The starting design is a 119-residue nanobody (VHH) modelled against a carrier domain-containing protein from Streptosporangiales, where it sits across two loops and their neighboring helices.

Target sequence: MSADAGVAIDLNGIHHWLRAQVGSYVMRAPEEIDPLVPVAQYGMDSVYSLSLCGDIEAEYGLEIEPTLVWEHPTVAAMADHIRGRLSTA

Starting design: QVQLQESGGGLVQAGGSLRLSCAASGSTFTFESMGWYRQAPGKEREFVAAIDRSGTTPYRDSVKGRFTISRDNAKNTVYLQMNSLKPEDTAVYYCAAAYITSSGEVLYWGQGTQVTVSS

Computed backbone of the complex, before any changes:
């Protein structure tokens, strides 16, 4: 991302959005999704993980590897990854 | 205000062991979870281990069986016992703690402690 790009990066917003998305797949409120705990602990499976990748692509305009959740298994890790991708996009 | 301080890092030969500690100060509450993340030069920070309030301890696959996380709630401290260390475990290890409310979350991160595993 260039130094004058107009996209504001809100890490707290990314955390909140991810917790809401994961929560919707596993039928839990966002506040039940601990950002430091792997989402698999809440029942997030590979099908939901692929769907989450699609959701991230749609929301943030990024190309997301289908291995995202394996490589970044927590909301905190995924949020860091998304922020980094937005900073270089 | 809450501060996390890691200790116990250092230089160790492959196959060796280290025990990391992370003490939280300035908190009058019990964290929902604590955990360890690590970052090698030029790489993204990655999950290593977590321990939640119920005592569940998920691990990164590559450290399962070698690393053990534990916590002492009375001391607001989390530990990472690292055995059978490999050069690929070389990284700055960061302590993290989460406090979660109905309106959001607050994450706390330590400053990190260097772990270097020589072959």
């Amino acid at each position: 991302m260039s130094a004058d790009a107009g996209v504001a990066i809100d890490l707290n917003g990314i955390h909140h959005w991810l917790r809401a998305q994961v929560g919707s797949y596993v039928m839990r409120a966002p506040e039940e999704i601990d950002p430091l705990v792997p989402v698999a602990q809440y029942g997030m499976d590979s099908v939901y993980s692929l769907s989450l990748c699609g959701d991230i692509e749609a929301e943030y305009g990024l190309e997301i590897e289908p291995t995202l959740v394996w490589e970044h298994p927590t909301v905190a890790a995924m949020a860091d990854h998304i922020r980094g991708r937005l900073s270089t996009a | 205000q809450v501060q996390l301080q890691e200790s116990g890092g250092g230089l160790v030969q492959a196959g060796g062991s280290l025990r990391l500690s992370c003490a939280a100060s300035g908190s009058t509450f019990t964290f929902e979870s604590m955990g360890w993340y690590r970052q090698a030069p030029g790489k993204e920070r990655e999950f290593v281990a977590a321990i939640d309030r119920s005592g569940t301890t998920p691990y990164r696959d590559s450290v399962k069986g070698r690393f053990t996380i534990s916590r002492d709630n009375a001391k607001n401290t989390v530990y990472l016992q690292m055995n059978s260390l490999k050069p690929e475990d070389t990284a700055v290890y960061y302590c993290a703690a989460a406090y979660i409310t109905s309106s959001g979350e607050v994450l706390y991160w330590g400053q990190g402690t260097q772990v270097t595993v020589s072959s």

All structures and changes in binding are computational predictions, and none is confirmed by measurement.

The interface centers on the target loop from D34 to P38. Binder S33 in CDR1 hydrogen-bonds to target D34, and P58 in CDR2 rests on target P38 and Q41. In CDR3, A96, A98, I100 and L107 together cover target P35 and L36, while E105 reaches target H15 and R19. Framework residues Y37, E44 and F47 extend the interface to a second loop, target H72 to T74. Below, residues belong to the binder unless labelled as the target's, and each mutant is made from and compared with the parent sequence, the best design so far.

The first mutant combines P58Y and E105A. P58 touches target P38 and Q41, while E105 lies against target P35, hydrogen-bonds to target H15 and forms a salt bridge with target R19. The predicted interaction gains strength over the starting design, and both mutations are kept. Y58 adds target V37, A105 retains only target P35, and Y37 picks up target A77. Broader nonpolar contact may outweigh the lost polar bonds, although neither mutation is tested alone.

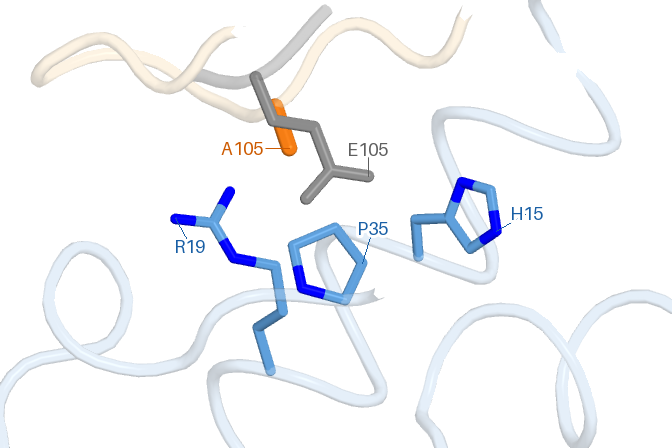
E105A near target H15, R19 and P35, with the old side chain in gray, the new one in orange and target residues in blue. Throughout, dashed lines are the polar contacts of just the one model drawn; the discussion ignores those that don't recur across predictions.

S33A and A98V change the serine bonded to target D34 and the alanine lying on target P35 and L36. The pair is predicted to diminish affinity sharply, and no reliable bound arrangement emerges. Alanine lacks the hydrogen-bonding hydroxyl, and valine may be too bulky so close to the target loop.

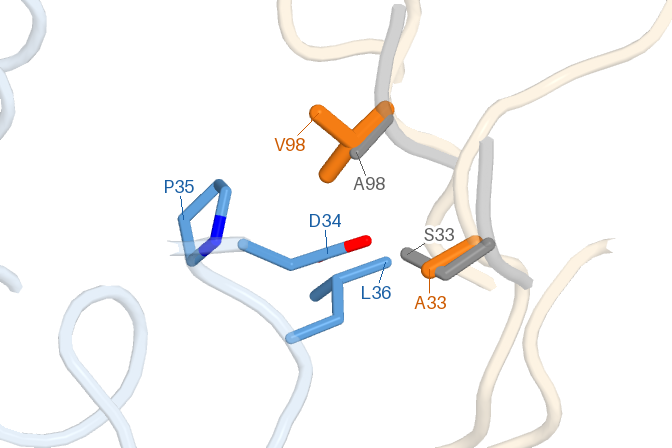
S33A and A98V overlaid on the parent's pose, with target D34, P35 and L36.

G104S and A105E alter a glycine that grazes target R19 and the alanine on target P35. The modelled complex appears about as stable as that of the parent sequence, which is retained. E105 recovers the salt bridge with target R19, and S104 stays marginal. The charge pair may only just repay the cost of shedding water.

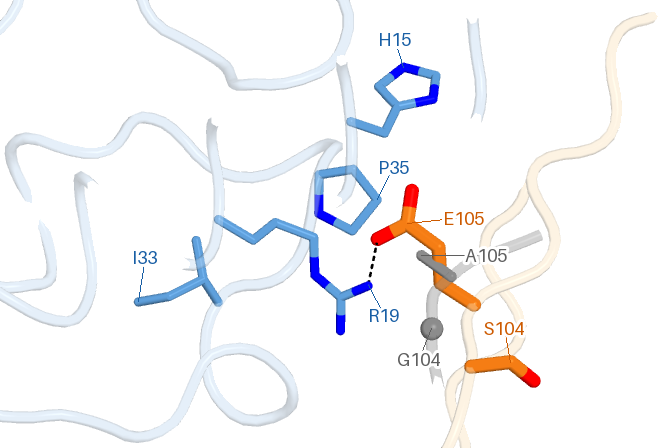
G104S and A105E beside target H15, R19, I33 and P35.

In the A97E and S103N mutant, the original alanine only brushes target L36 and the serine has no lasting contact. The computed interaction loses strength against the parent sequence. Contacts at both positions are unchanged and do not explain the loss.

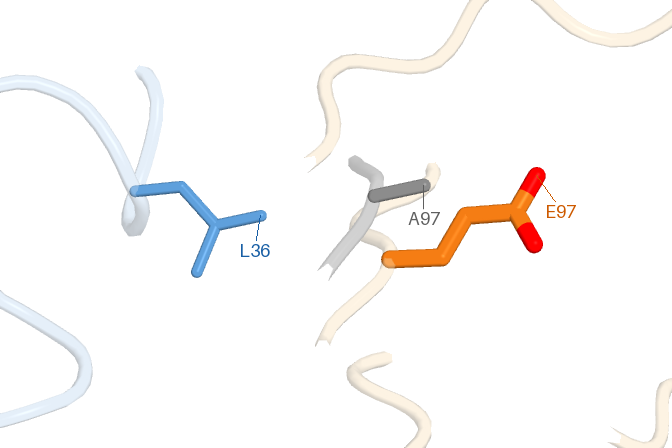
A97E next to target L36.

Y58L and A98G replace the tyrosine spanning target V37, P38 and Q41 and the alanine on target P35 and L36. Predicted affinity falls steeply, and the binder cannot be placed with confidence. Both mutations remove nonpolar surface, which plausibly loosens the hold on the central loop at two points.

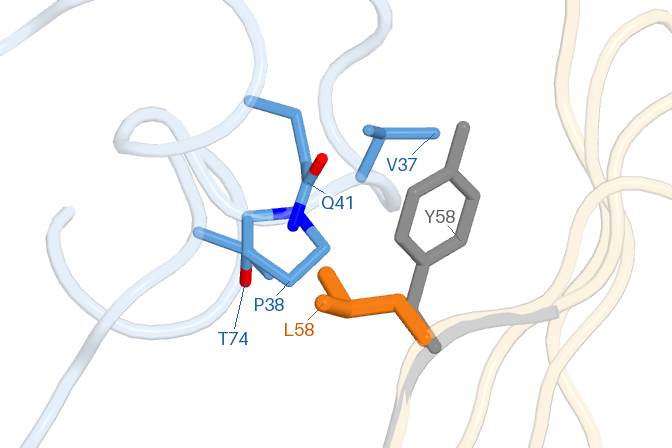
Y58L overlaid on the parent's pose, with target V37, P38, Q41 and T74.

Y99R and G104S affect a tyrosine with no persistent target contact and the glycine at the edge of target R19. With both, the complex is predicted to be about as stable as before, and the parent sequence stays. Neither new side chain gains a contact, which suggests that these positions are peripheral.

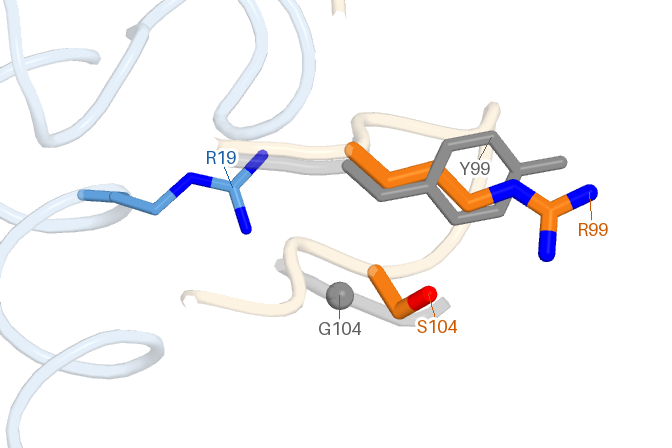
Y99R and G104S with target R19.

G104S is next paired with A105W, where the glycine skims target R19 and the alanine touches only target P35. The modelled interaction is stronger than that of the parent sequence, and both mutations are carried forward. W105 lies against target R19, E31, I33, D34 and P35 and hydrogen-bonds to the backbone of target E31 and I33. This comes at the expense of a salt bridge from R45 to target D80 and a contact from I100 to target D34. S104 makes no lasting contact, so the broad indole ring offers a plausible explanation, although A105W is not tested alone.

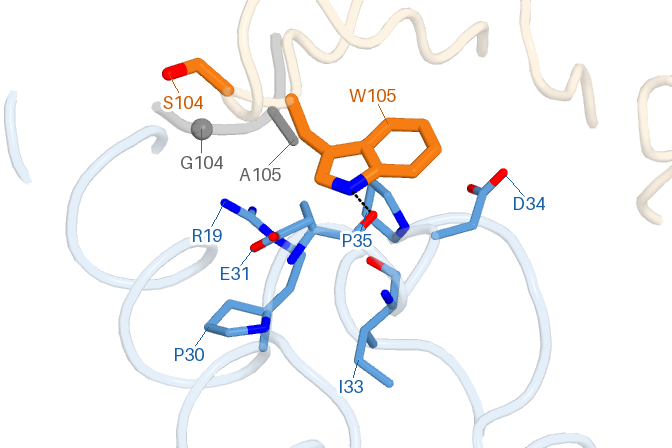
G104S and A105W among target R19, P30, E31, I33, D34 and P35.

Y58I and S103G exchange the tyrosine on target V37, P38 and Q41 and a serine that now just reaches target E31. They are expected to reduce affinity greatly. I58 keeps target P38 and Q41 but not V37; elsewhere, S33 leaves target L36 and L107 gains target P35. Uncovering target V37 may contribute, as may the flexibility that glycine adds to CDR3.

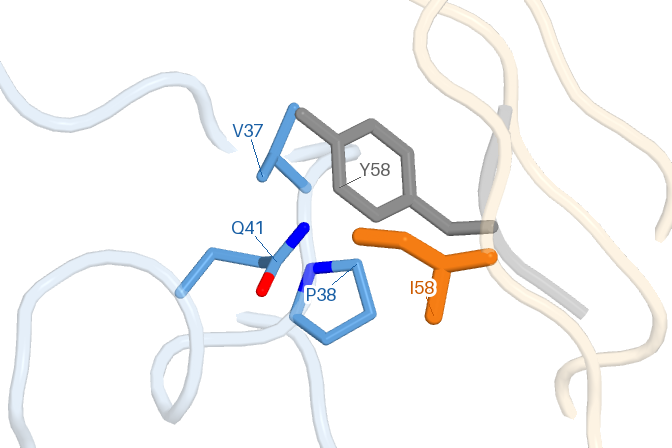
Y58I beside target V37, P38 and Q41.

A96R and A98G change two alanines on target L36, the second of which also meets target P35. The computed complex appears far less stable than with the parent sequence. R96 keeps target L36 and forms a salt bridge with target D80, but G98 scarcely reaches target L36. Y37 also loses target L36, and W105 loses target E31. The new charge pair apparently cannot compensate for looser packing.

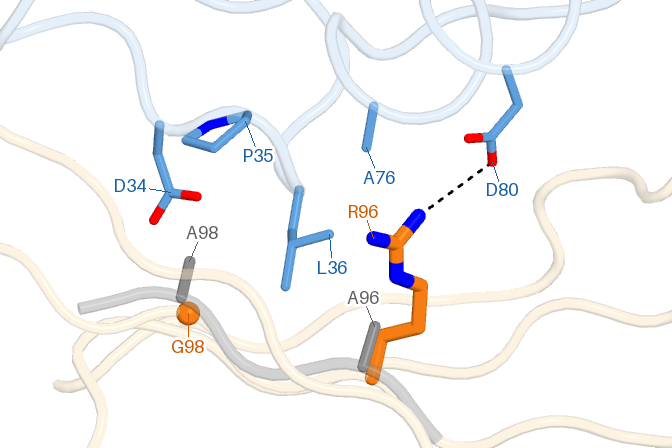
A96R and A98G with target D34, P35, L36, A76 and D80.

G35D and A98V enlarge a glycine that grazes target L36 and the alanine on target P35 and L36. The predicted interaction loses much of its strength, with no dependable binding geometry. A carboxylate beside a leucine and a branched side chain in a tight space could each be responsible.

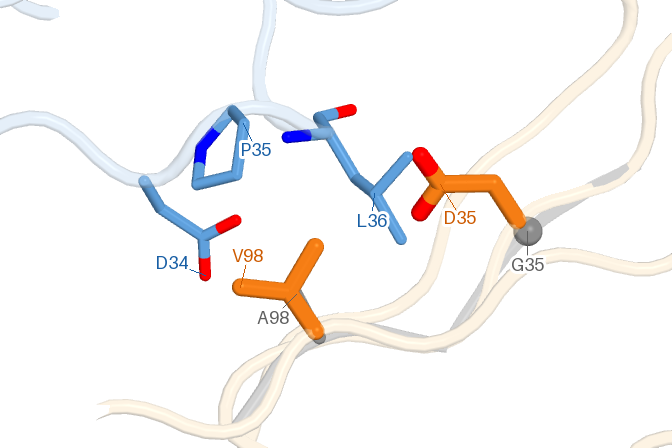
G35D and A98V overlaid on the parent's pose, with target D34, P35 and L36.

A50L and W105D replace an alanine at the fringe of target L36 and the tryptophan covering target R19, E31 and I33 to P35. Modelled affinity drops markedly. L50 gains contact with target L36 and V37, but D105 holds only target R19, through a salt bridge, and F47 loses target T74. Losing the ring's packing and backbone hydrogen bonds is probably costly, and leucine may also disturb its neighbors.

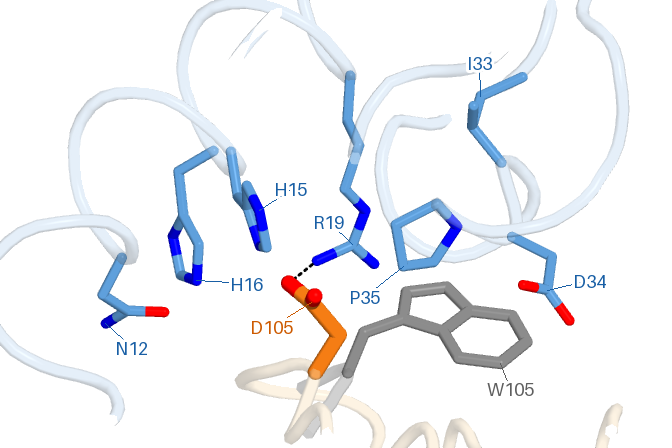
W105D among target N12, H15, H16, R19, I33, D34 and P35.

D52I and Y58P change an aspartate without a stable contact and return the tyrosine on target V37, P38 and Q41 to proline. Carrying both, the modelled complex appears more stable, and this mutant becomes the parent sequence. I52 now meets target V37 while P58 holds target P38 and Q41, though S33 loses target L36 and L107 loses target A76. Two residues thus share the surface that tyrosine covered, and exchanging a charge for a hydrocarbon beside valine may favor this arrangement.

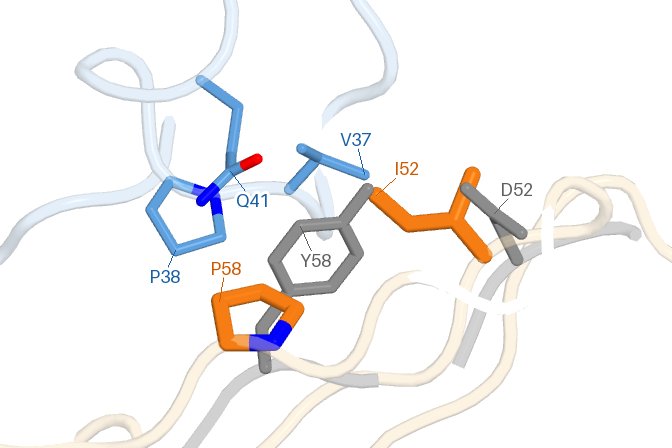
D52I and Y58P beside target V37, P38 and Q41.

S33M and T56I alter the serine bonded to target D34 and a threonine that skims target Q41. The computed interaction is far weaker than that of the parent sequence, and the binder's placement becomes uncertain. Methionine is larger than serine and has no hydroxyl to offer the aspartate, a plausible cause that cannot be separated from T56I.

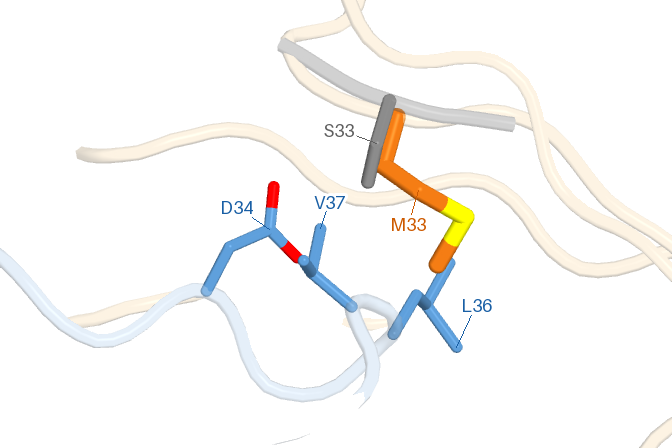
S33M overlaid on the parent's pose, with target D34, L36 and V37.

I52F and P58L replace the isoleucine on target V37 and the proline on target P38 and Q41. They are predicted to diminish affinity severely, and no convincing bound structure results. The larger side chains may overfill this patch, or CDR2 may miss the rigidity of proline.

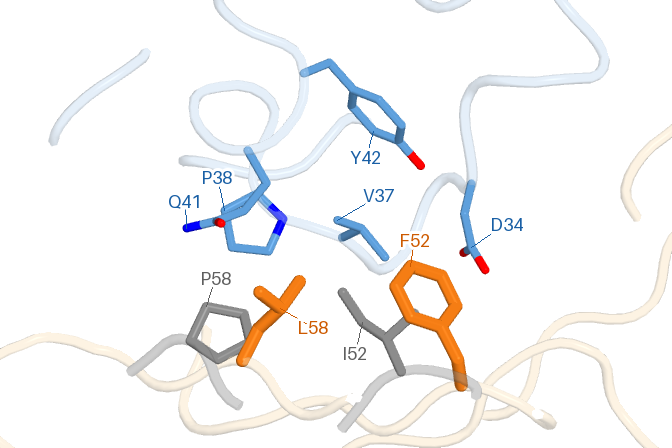
I52F and P58L with target D34, V37, P38, Q41 and Y42.

P58L is also combined with A50F, changing the proline on target P38 and Q41 and the alanine that brushes target L36. The predicted complex appears much less stable than with the parent sequence. F50 contacts target V37 and P38, but I52 loses target V37 and L58 keeps only target P38. As with A50L, extra bulk at position 50 seems to make contacts at the expense of existing ones.

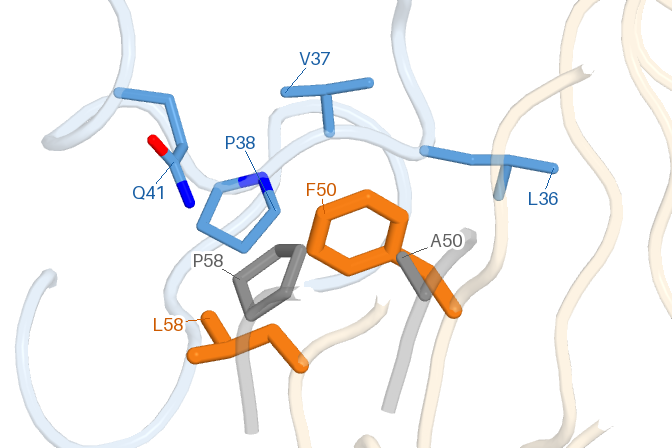
A50F and P58L near target L36, V37, P38 and Q41.

T56V and L107N affect the threonine bordering target Q41 and a leucine on target P35 and L36. The modelled interaction weakens greatly against the parent sequence. V56 remains marginal, and N107 keeps only target P35. A polar amide is probably a poor match for this nonpolar surface, although T56V may share the cost.

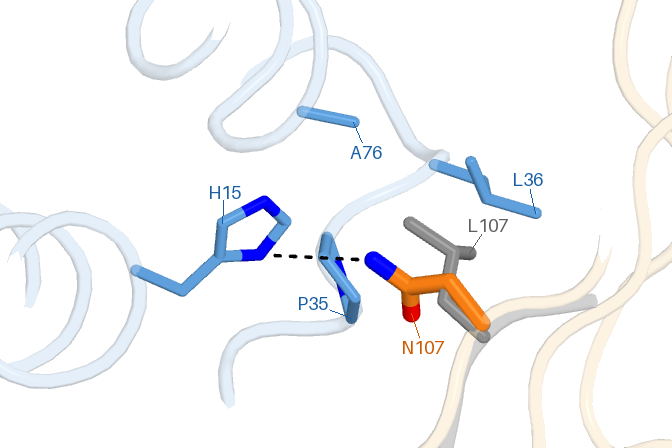
L107N with target H15, P35, L36 and A76.

P58E and A98G replace the proline on target P38 and Q41 and the alanine on target L36. They are expected to lower affinity. E58 keeps both contacts, but G98 hardly reaches target L36 and I52 loses target V37. Thinner coverage of these two hydrophobic residues is a likely reason.

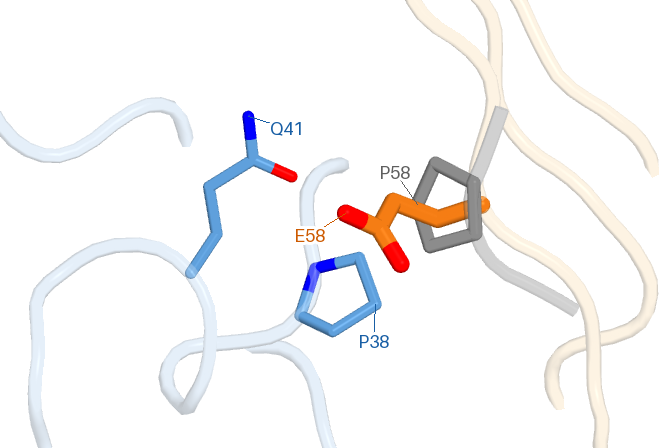
P58E beside target P38 and Q41.

E32L and A98R change a glutamate that grazes target D34 and the same alanine on target L36. The computed complex appears far less stable than with the parent sequence and has no well-defined arrangement. Arginine probably cannot fit its long, charged side chain where a methyl group sat.

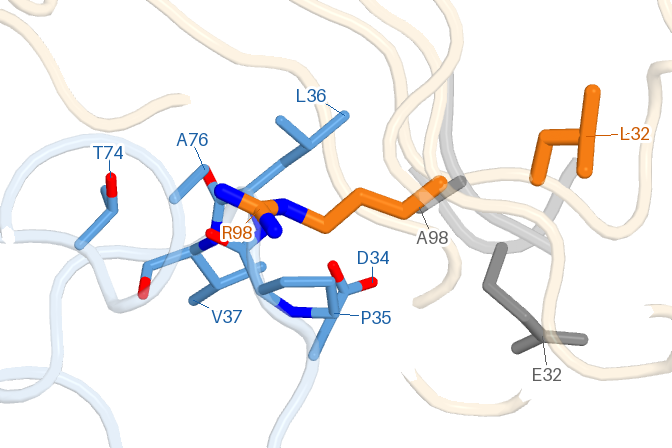
E32L and A98R overlaid on the parent's pose, with target D34, P35, L36, V37, T74 and A76.

S33T and L107I alter the serine bonded to target D34 and the leucine on target P35 and L36. The predicted interaction keeps roughly the strength of the parent sequence, which is retained. T33 preserves the hydrogen bond and adds target L36 and V37, while I107 touches only target P35. N107 also lost target L36, so the different outcome here may reflect the nonpolar character of isoleucine or compensation by T33.

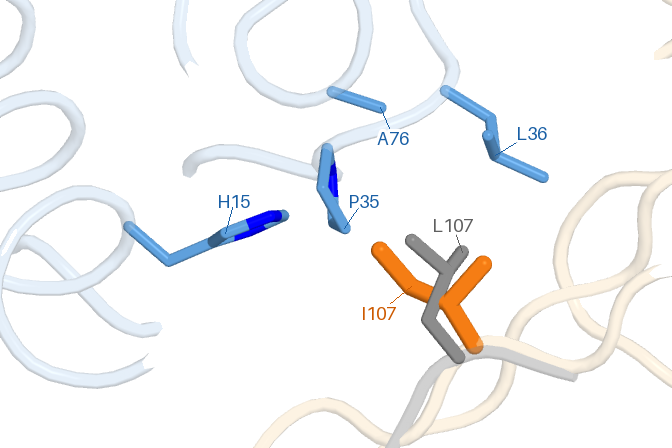
L107I with target H15, P35, L36 and A76.

The best design overall differs from the start by D52I, G104S and E105W, with proline again at position 58. It is predicted to bind far better than the starting design, through a confidently modelled interface.

Final design: QVQLQESGGGLVQAGGSLRLSCAASGSTFTFESMGWYRQAPGKEREFVAAIIRSGTTPYRDSVKGRFTISRDNAKNTVYLQMNSLKPEDTAVYYCAAAYITSSSWVLYWGQGTQVTVSS

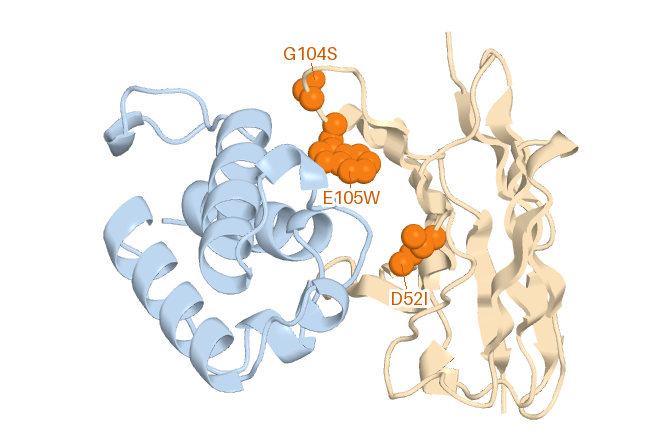
The final complex, with the target in pale blue, the binder in pale orange and side chains that differ from the start as orange spheres.

The predictions favor close, mostly nonpolar coverage of target P35 to P38. Alanines at 96 and 98 fit against target L36, leucine or isoleucine at 107 covers target P35, and I52 with P58 covers target V37, P38 and Q41, more favorably than D52 with Y58. At the edge of this patch, they favor a small hydroxyl side chain at 33 for target D34, and tryptophan at 105 for broad packing and hydrogen bonds to the target backbone. Framework Y37, E44, R45 and F47, which are never varied, complete the interface at target H72 to T74, D80 and H81.

The predictions disfavor every mutant that shrinks or enlarges A98, adds bulk at 50, removes the hydroxyl at 33, or puts leucine, isoleucine or glutamate at 58. Charged or polar replacements near target L36, at 35, 96, 97 or 107, also accompany losses, and no mutant that adds a salt bridge to target R19 or D80 improves on its parent sequence. Because the mutations come in pairs, these preferences at single positions remain inferences.